A methionine in one of the target's helices sits at the center of this site, with nonpolar side chains close by and charged ones around the rim. The target is a DUF6285 domain-containing protein from a Gammaproteobacteria bacterium, and the binder is a nanobody, numbered sequentially along its chain. All structures here are computed, so every effect on binding is a prediction and not a measurement.

Target: MPLNPPDRLRLLDAILGVLEGERDAATATYETRIALSLLRLVRREVEHGETLLAGERTRLAAMLGEDGDAAALNAQLCERIRSQAIAVDDPALLQHLRKTVLAKLAIDNPRYSAYLRATEPPGASR

Starting nanobody: QVQLQESGGGLVQAGGSLRLSCAASGISSTMNAVAWYRQTPGKQRERIAIITSVNLTRYVDSVKGRFTISRDDAKNTMYLQMNSLIPEDTAVYYCNLNEVVDDESTDFWGRGTQVTVSS

That methionine, target M63, is surrounded by the binder's M31 in CDR1 and T52 and V54 in CDR2. Further along CDR2, L56 rests against target L64 and R80, and R58 forms a salt bridge with target E66. In CDR3, V100 lies against target T58, while D103 pairs with target R59 and K99. This is the first working design.

## Variant 1: S105→D

With S105→D in CDR3, computed binding goes down sharply. The serine only grazes target T58, and the variant cannot be placed reliably on the target. Aspartate adds charge to an already acidic loop and may be costly to shield from water, though no modeled contact confirms this.

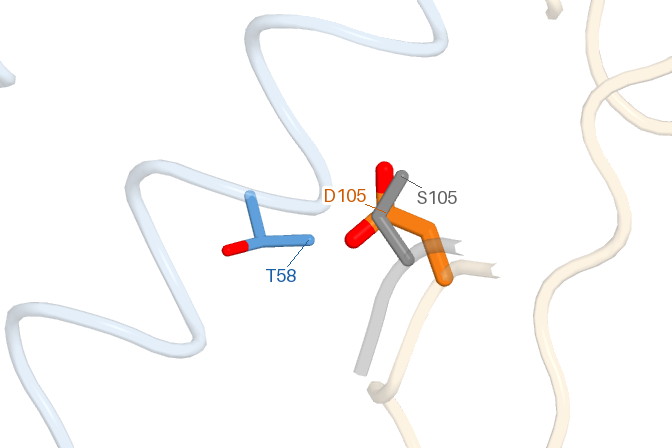
S105→D beside target T58, overlaid on the earlier pose, with the old side chain gray, the new one orange and target residues blue. These views use one predicted model apiece and draw its polar contacts as dashes; the text counts only contacts that most of the models share.

## Variant 2: S105→A

S105→A scores level with the working design. Alanine brushes target T58 just as serine does, so the hydroxyl appears dispensable. That suggests the trouble with aspartate lies in what it adds. Serine stays.

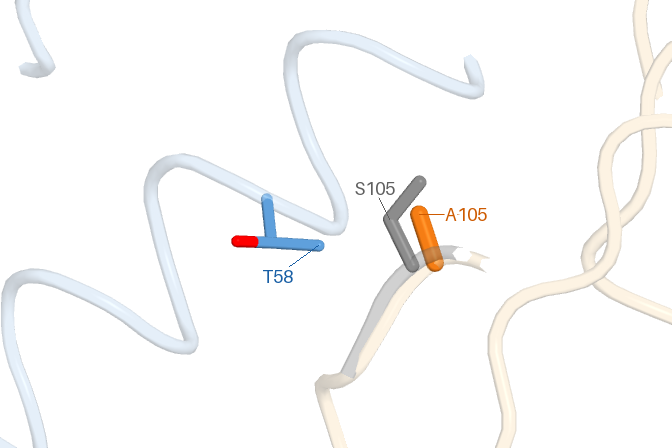
S105→A near target T58.

## Variant 3: S28→W, V101→E, D103→Q

Predicted binding is weaker with S28→W in CDR1 plus V101→E and D103→Q in CDR3. Binder positions 28 and 101 lose their faint contact with target R126. D103 gives up target G55 and its salt bridges to R59 and K99, and the neutral glutamine lies against target T51 instead. Binder M31 leaves target M63 and gains P91, while V100 gains target R59. The lost charge pairing is a plausible cause, but it is not tested alone.

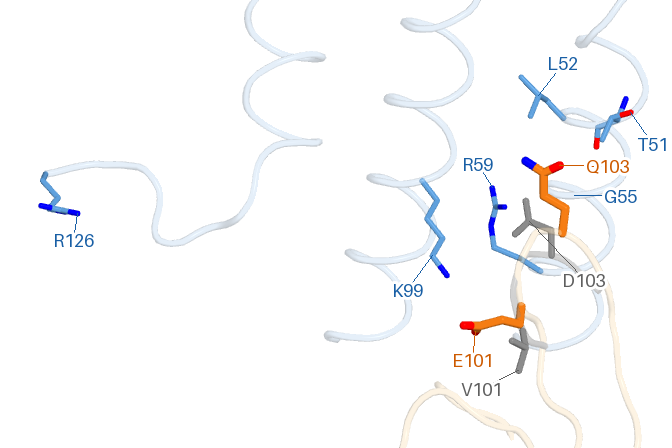
D103→Q and V101→E with target T51, L52, G55, R59, K99 and R126.

## Variant 4: I50→L

I50→L in CDR2 scores below the working design. Leucine presses on target G65, which isoleucine only skims. Meanwhile, binder framework residue R47 loses its hydrogen bond to the G65 backbone, and binder M31 loses target M63 and A92. Moving the side chain's branch point may nudge the binder out of register, so that a closer local contact costs others.

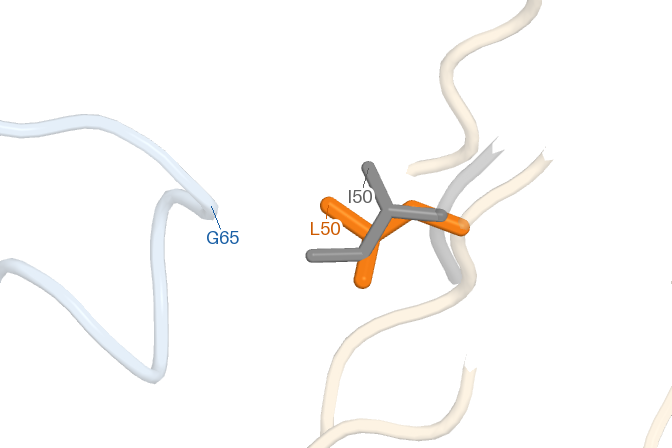
I50→L next to target G65.

## Variant 5: I50→V, S53→R, L56→Y

The CDR2 mutations I50→V, S53→R and L56→Y send computed binding far down, and no dependable pose emerges. Beforehand, I50 skims target G65, S53 sits lightly by target M63, D90 and A92, and L56 lies against target L64 and R80. Arginine and tyrosine are both larger than what they replace and may crowd this surface, although the three effects cannot be separated.

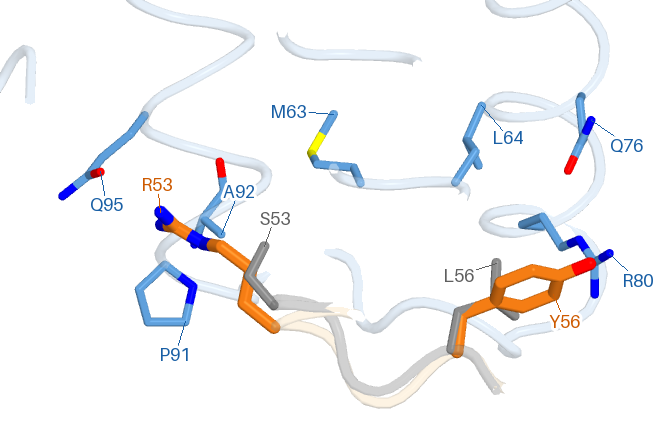
L56→Y and S53→R overlaid on the earlier pose, with target M63, L64, Q76, R80, P91, A92 and Q95.

## Variant 6: E99→L, D103→N, D107→N

Combining E99→L, D103→N and D107→N in CDR3 makes predicted binding much weaker. The complex is too uncertain to read new contacts from. Of the three binder acids, only D103 holds the target steadily, and asparagine keeps its shape without the charge that suits target R59 and K99. This agrees with variant 3, but the other mutations could also matter by reshaping the loop.

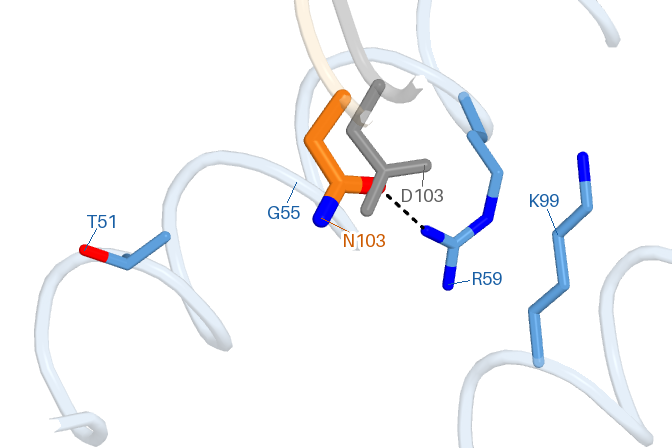
D103→N with target T51, G55, R59 and K99.

## Variant 7: S53→A

With S53→A in CDR2, computed binding goes up. Serine makes only glancing contact with target M63, D90 and A92. Alanine settles against target A62 and M63, and its backbone hydrogen-bonds to the backbone of A62. Removing a hydroxyl from this nonpolar spot probably lets the two main chains approach more closely. The mutation joins the working design.

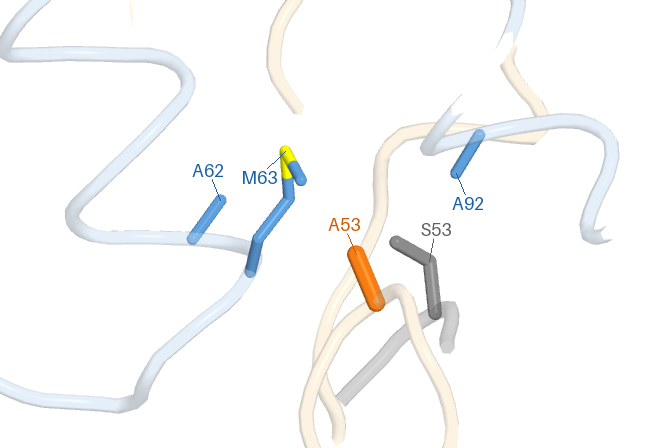
S53→A with target A62, M63 and A92.

## Variant 8: A33→Q, R58→K, T106→S

A33→Q in CDR1, R58→K in CDR2 and T106→S in CDR3 together score below the updated working design. Alanine 33 just reaches target A62, and glutamine extends loosely toward A61 and G65 as well. Lysine keeps the salt bridge to target E66, lies against that residue and hydrogen-bonds to the L64 backbone, a bond the arginine makes at the start but lacks after S53→A. Binder position 106 makes no lasting contact either way. Binder M31 loses target M63 and A92, and no single mutation can be blamed from this result.

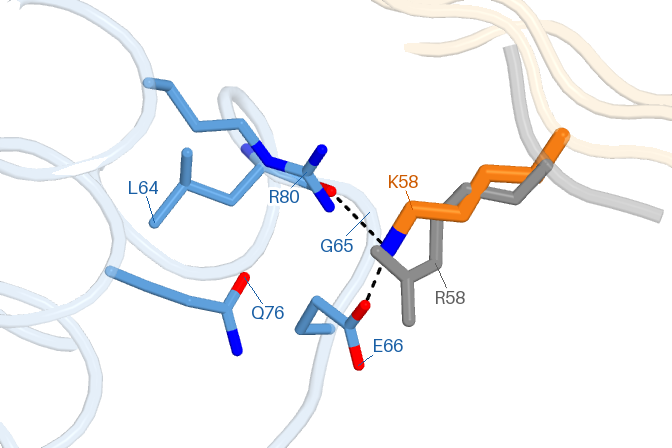
R58→K with target L64, G65, E66, Q76 and R80.

## Variant 9: A33→Q

On its own, A33→Q scores far below the working design. Glutamine again only brushes target A61, A62 and G65, and binder M31 again loses target M63. A long polar side chain seems to fit poorly where alanine faces the helix. It could account for the drop in variant 8, though the contacts do not explain why it costs more alone.

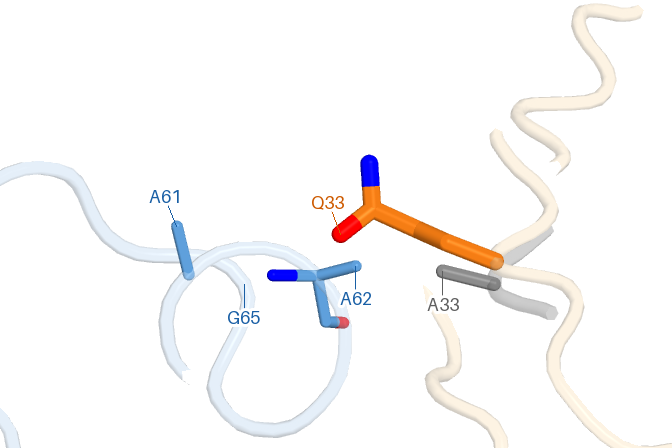
A33→Q facing target A61, A62 and G65.

## Variant 10: V100→D

Predicted binding falls steeply with V100→D in CDR3. Valine rests against target T58, whereas the aspartate variant finds no trustworthy pose. Target R59 and K99 are nearby, but their positive charge apparently does not make up for replacing a nonpolar contact with a group that prefers water.

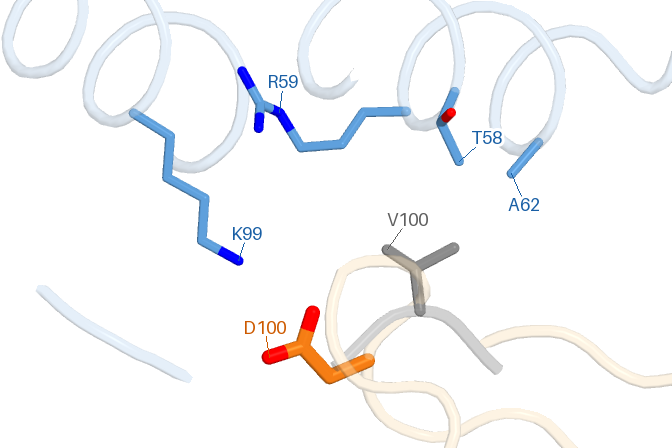
V100→D with target T58, R59, A62 and K99.

## Variant 11: R58→K, S105→A, D107→N

Computed binding holds steady when R58→K in CDR2 is combined with S105→A and D107→N in CDR3. Lysine retains the pairing with target E66, lies against it and bonds to the L64 backbone, but like arginine it sits near the positive target R80. Binder position 105 still grazes target T58, and 107 has no stable partner. Binder M31 loses target M63 and A92 here too, so that loss does not always bring a lower score. None of these mutations is carried forward from this variant.

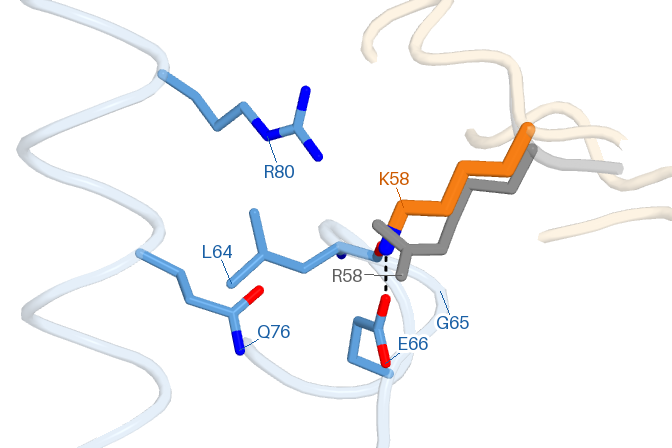
R58→K among target L64, G65, E66, Q76 and R80.

## Variant 12: N55→D, L56→K, R58→Q

Predicted binding is far weaker with N55→D, L56→K and R58→Q in CDR2, and the binder's placement becomes uncertain. Each mutation has a plausible cost. N55 lies at the edge of target D90, where aspartate would meet a like charge. L56 now nestles among target L64, R80, A85 and I86, where lysine would bring charge to a largely nonpolar patch beside an arginine. Glutamine cannot replace the salt bridge to target E66. Their individual shares are unknown.

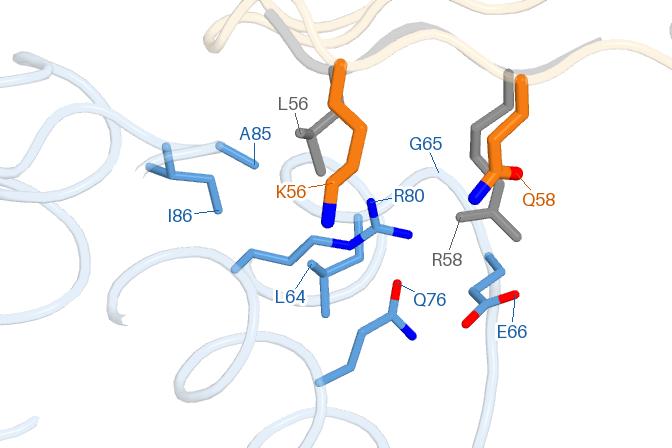
L56→K and R58→Q overlaid on the earlier pose, with target L64, G65, E66, Q76, R80, A85 and I86.

## Variant 13: L56→W, E104→H, S105→Y

L56→W in CDR2, with E104→H and S105→Y in CDR3, scores far below the working design. No reliable complex is modeled. Tryptophan may be too bulky for the space leucine fills between target L64, R80, A85 and I86. The rings at binder positions 104 and 105, whose original side chains only skim target T58, could also interfere.

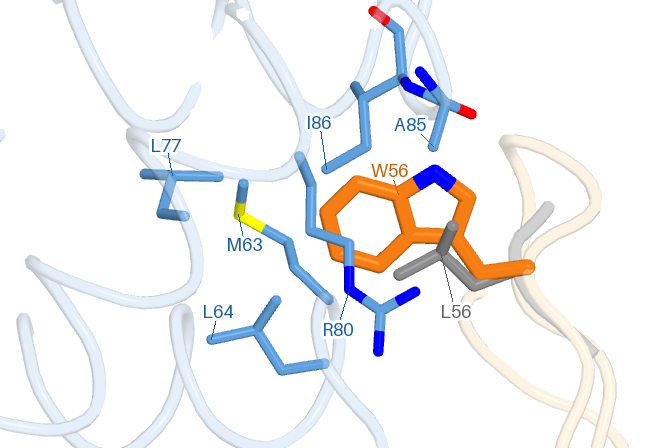
L56→W overlaid on the earlier pose, with target M63, L64, L77, R80, A85 and I86.

## Variant 14: N32→Y, R58→K, E104→L

Predicted binding is stronger with N32→Y in CDR1, R58→K in CDR2 and E104→L in CDR3. Neither residue at binder position 32 holds the target steadily, and leucine 104 brushes target T58 as glutamate does. Lysine keeps the salt bridge to target E66 and adds the hydrogen bond to the L64 backbone, still near R80. It makes the same bond in variants 8 and 11 without a gain, so the contacts leave this result unexplained. All three mutations enter the working design.

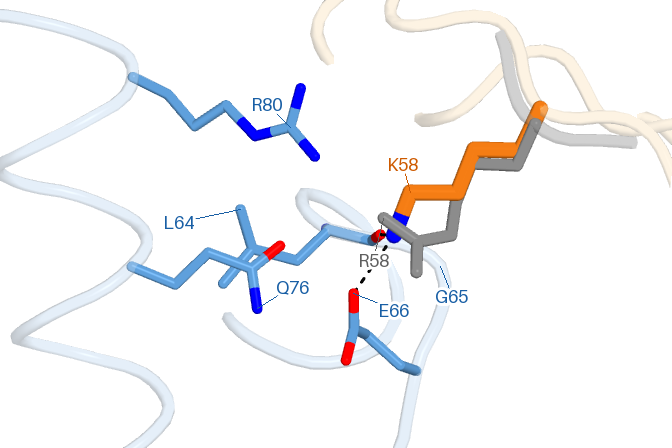
R58→K beside target L64, G65, E66, Q76 and R80.

## Variant 15: D102→N

D102→N in CDR3 leaves computed binding essentially unchanged. Aspartate is only marginally in touch with target K99, and asparagine has no lasting partner. This charge seems to contribute little, despite lying next to the binder's salt-bridging D103. The working design keeps D102.

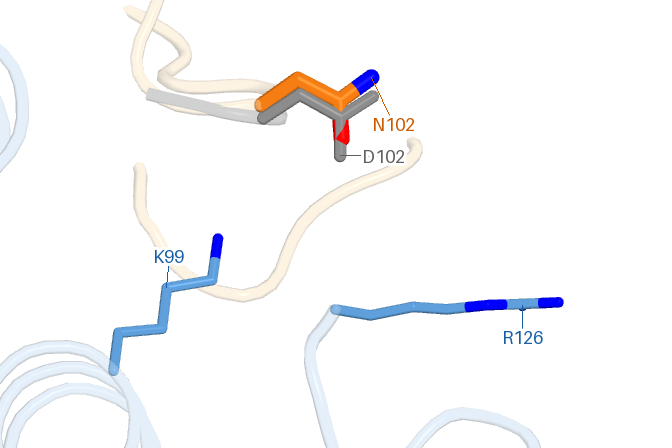
D102→N with target K99 and R126.

## What this target wants from a binder

The best design overall is variant 14, which carries N32→Y, S53→A, R58→K and E104→L. It scores above the starting nanobody, and its interface is predicted with moderate confidence.

Final nanobody: QVQLQESGGGLVQAGGSLRLSCAASGISSTMYAVAWYRQTPGKQRERIAIITAVNLTKYVDSVKGRFTISRDDAKNTMYLQMNSLIPEDTAVYYCNLNEVVDDLSTDFWGRGTQVTVSS

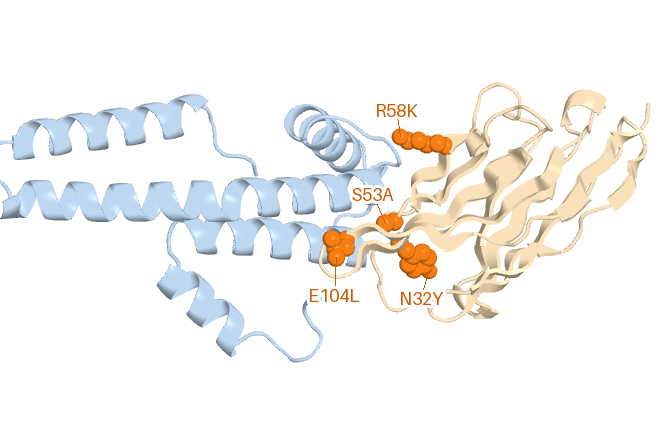
The final complex, with the target pale blue, the binder pale orange and the side chains that differ from the start as orange spheres.

The predictions favor a close, mostly nonpolar fit around target A62, M63 and L64, supplied by binder M31, T52, A53, V54 and L56. Alanine at 53, which also meets the target backbone, is the only mutation shown to raise predicted binding on its own. Position 33 favors a small side chain, 50 favors isoleucine over leucine, and 100 favors nonpolar valine against target T58. Leucine appears to suit 56, although its replacements are all tested alongside other mutations.

At the rim, the models favor a positive side chain at binder position 58 for target E66 and an acid at 103 for target R59 and K99, again judging from combined mutations. Hydrogen bonds from binder T30 to target Q95, and from R47, T52 and K58 to the target backbone at G65, M63 and L64, complete the interface. Binder position 102 tolerates asparagine, and 105 tolerates alanine.

The predictions argue most clearly against glutamine at binder position 33 and aspartate at 100 or 105. Less directly, they discourage bulky or charged residues at 53 and 56, and removing the charge at 58 or 103.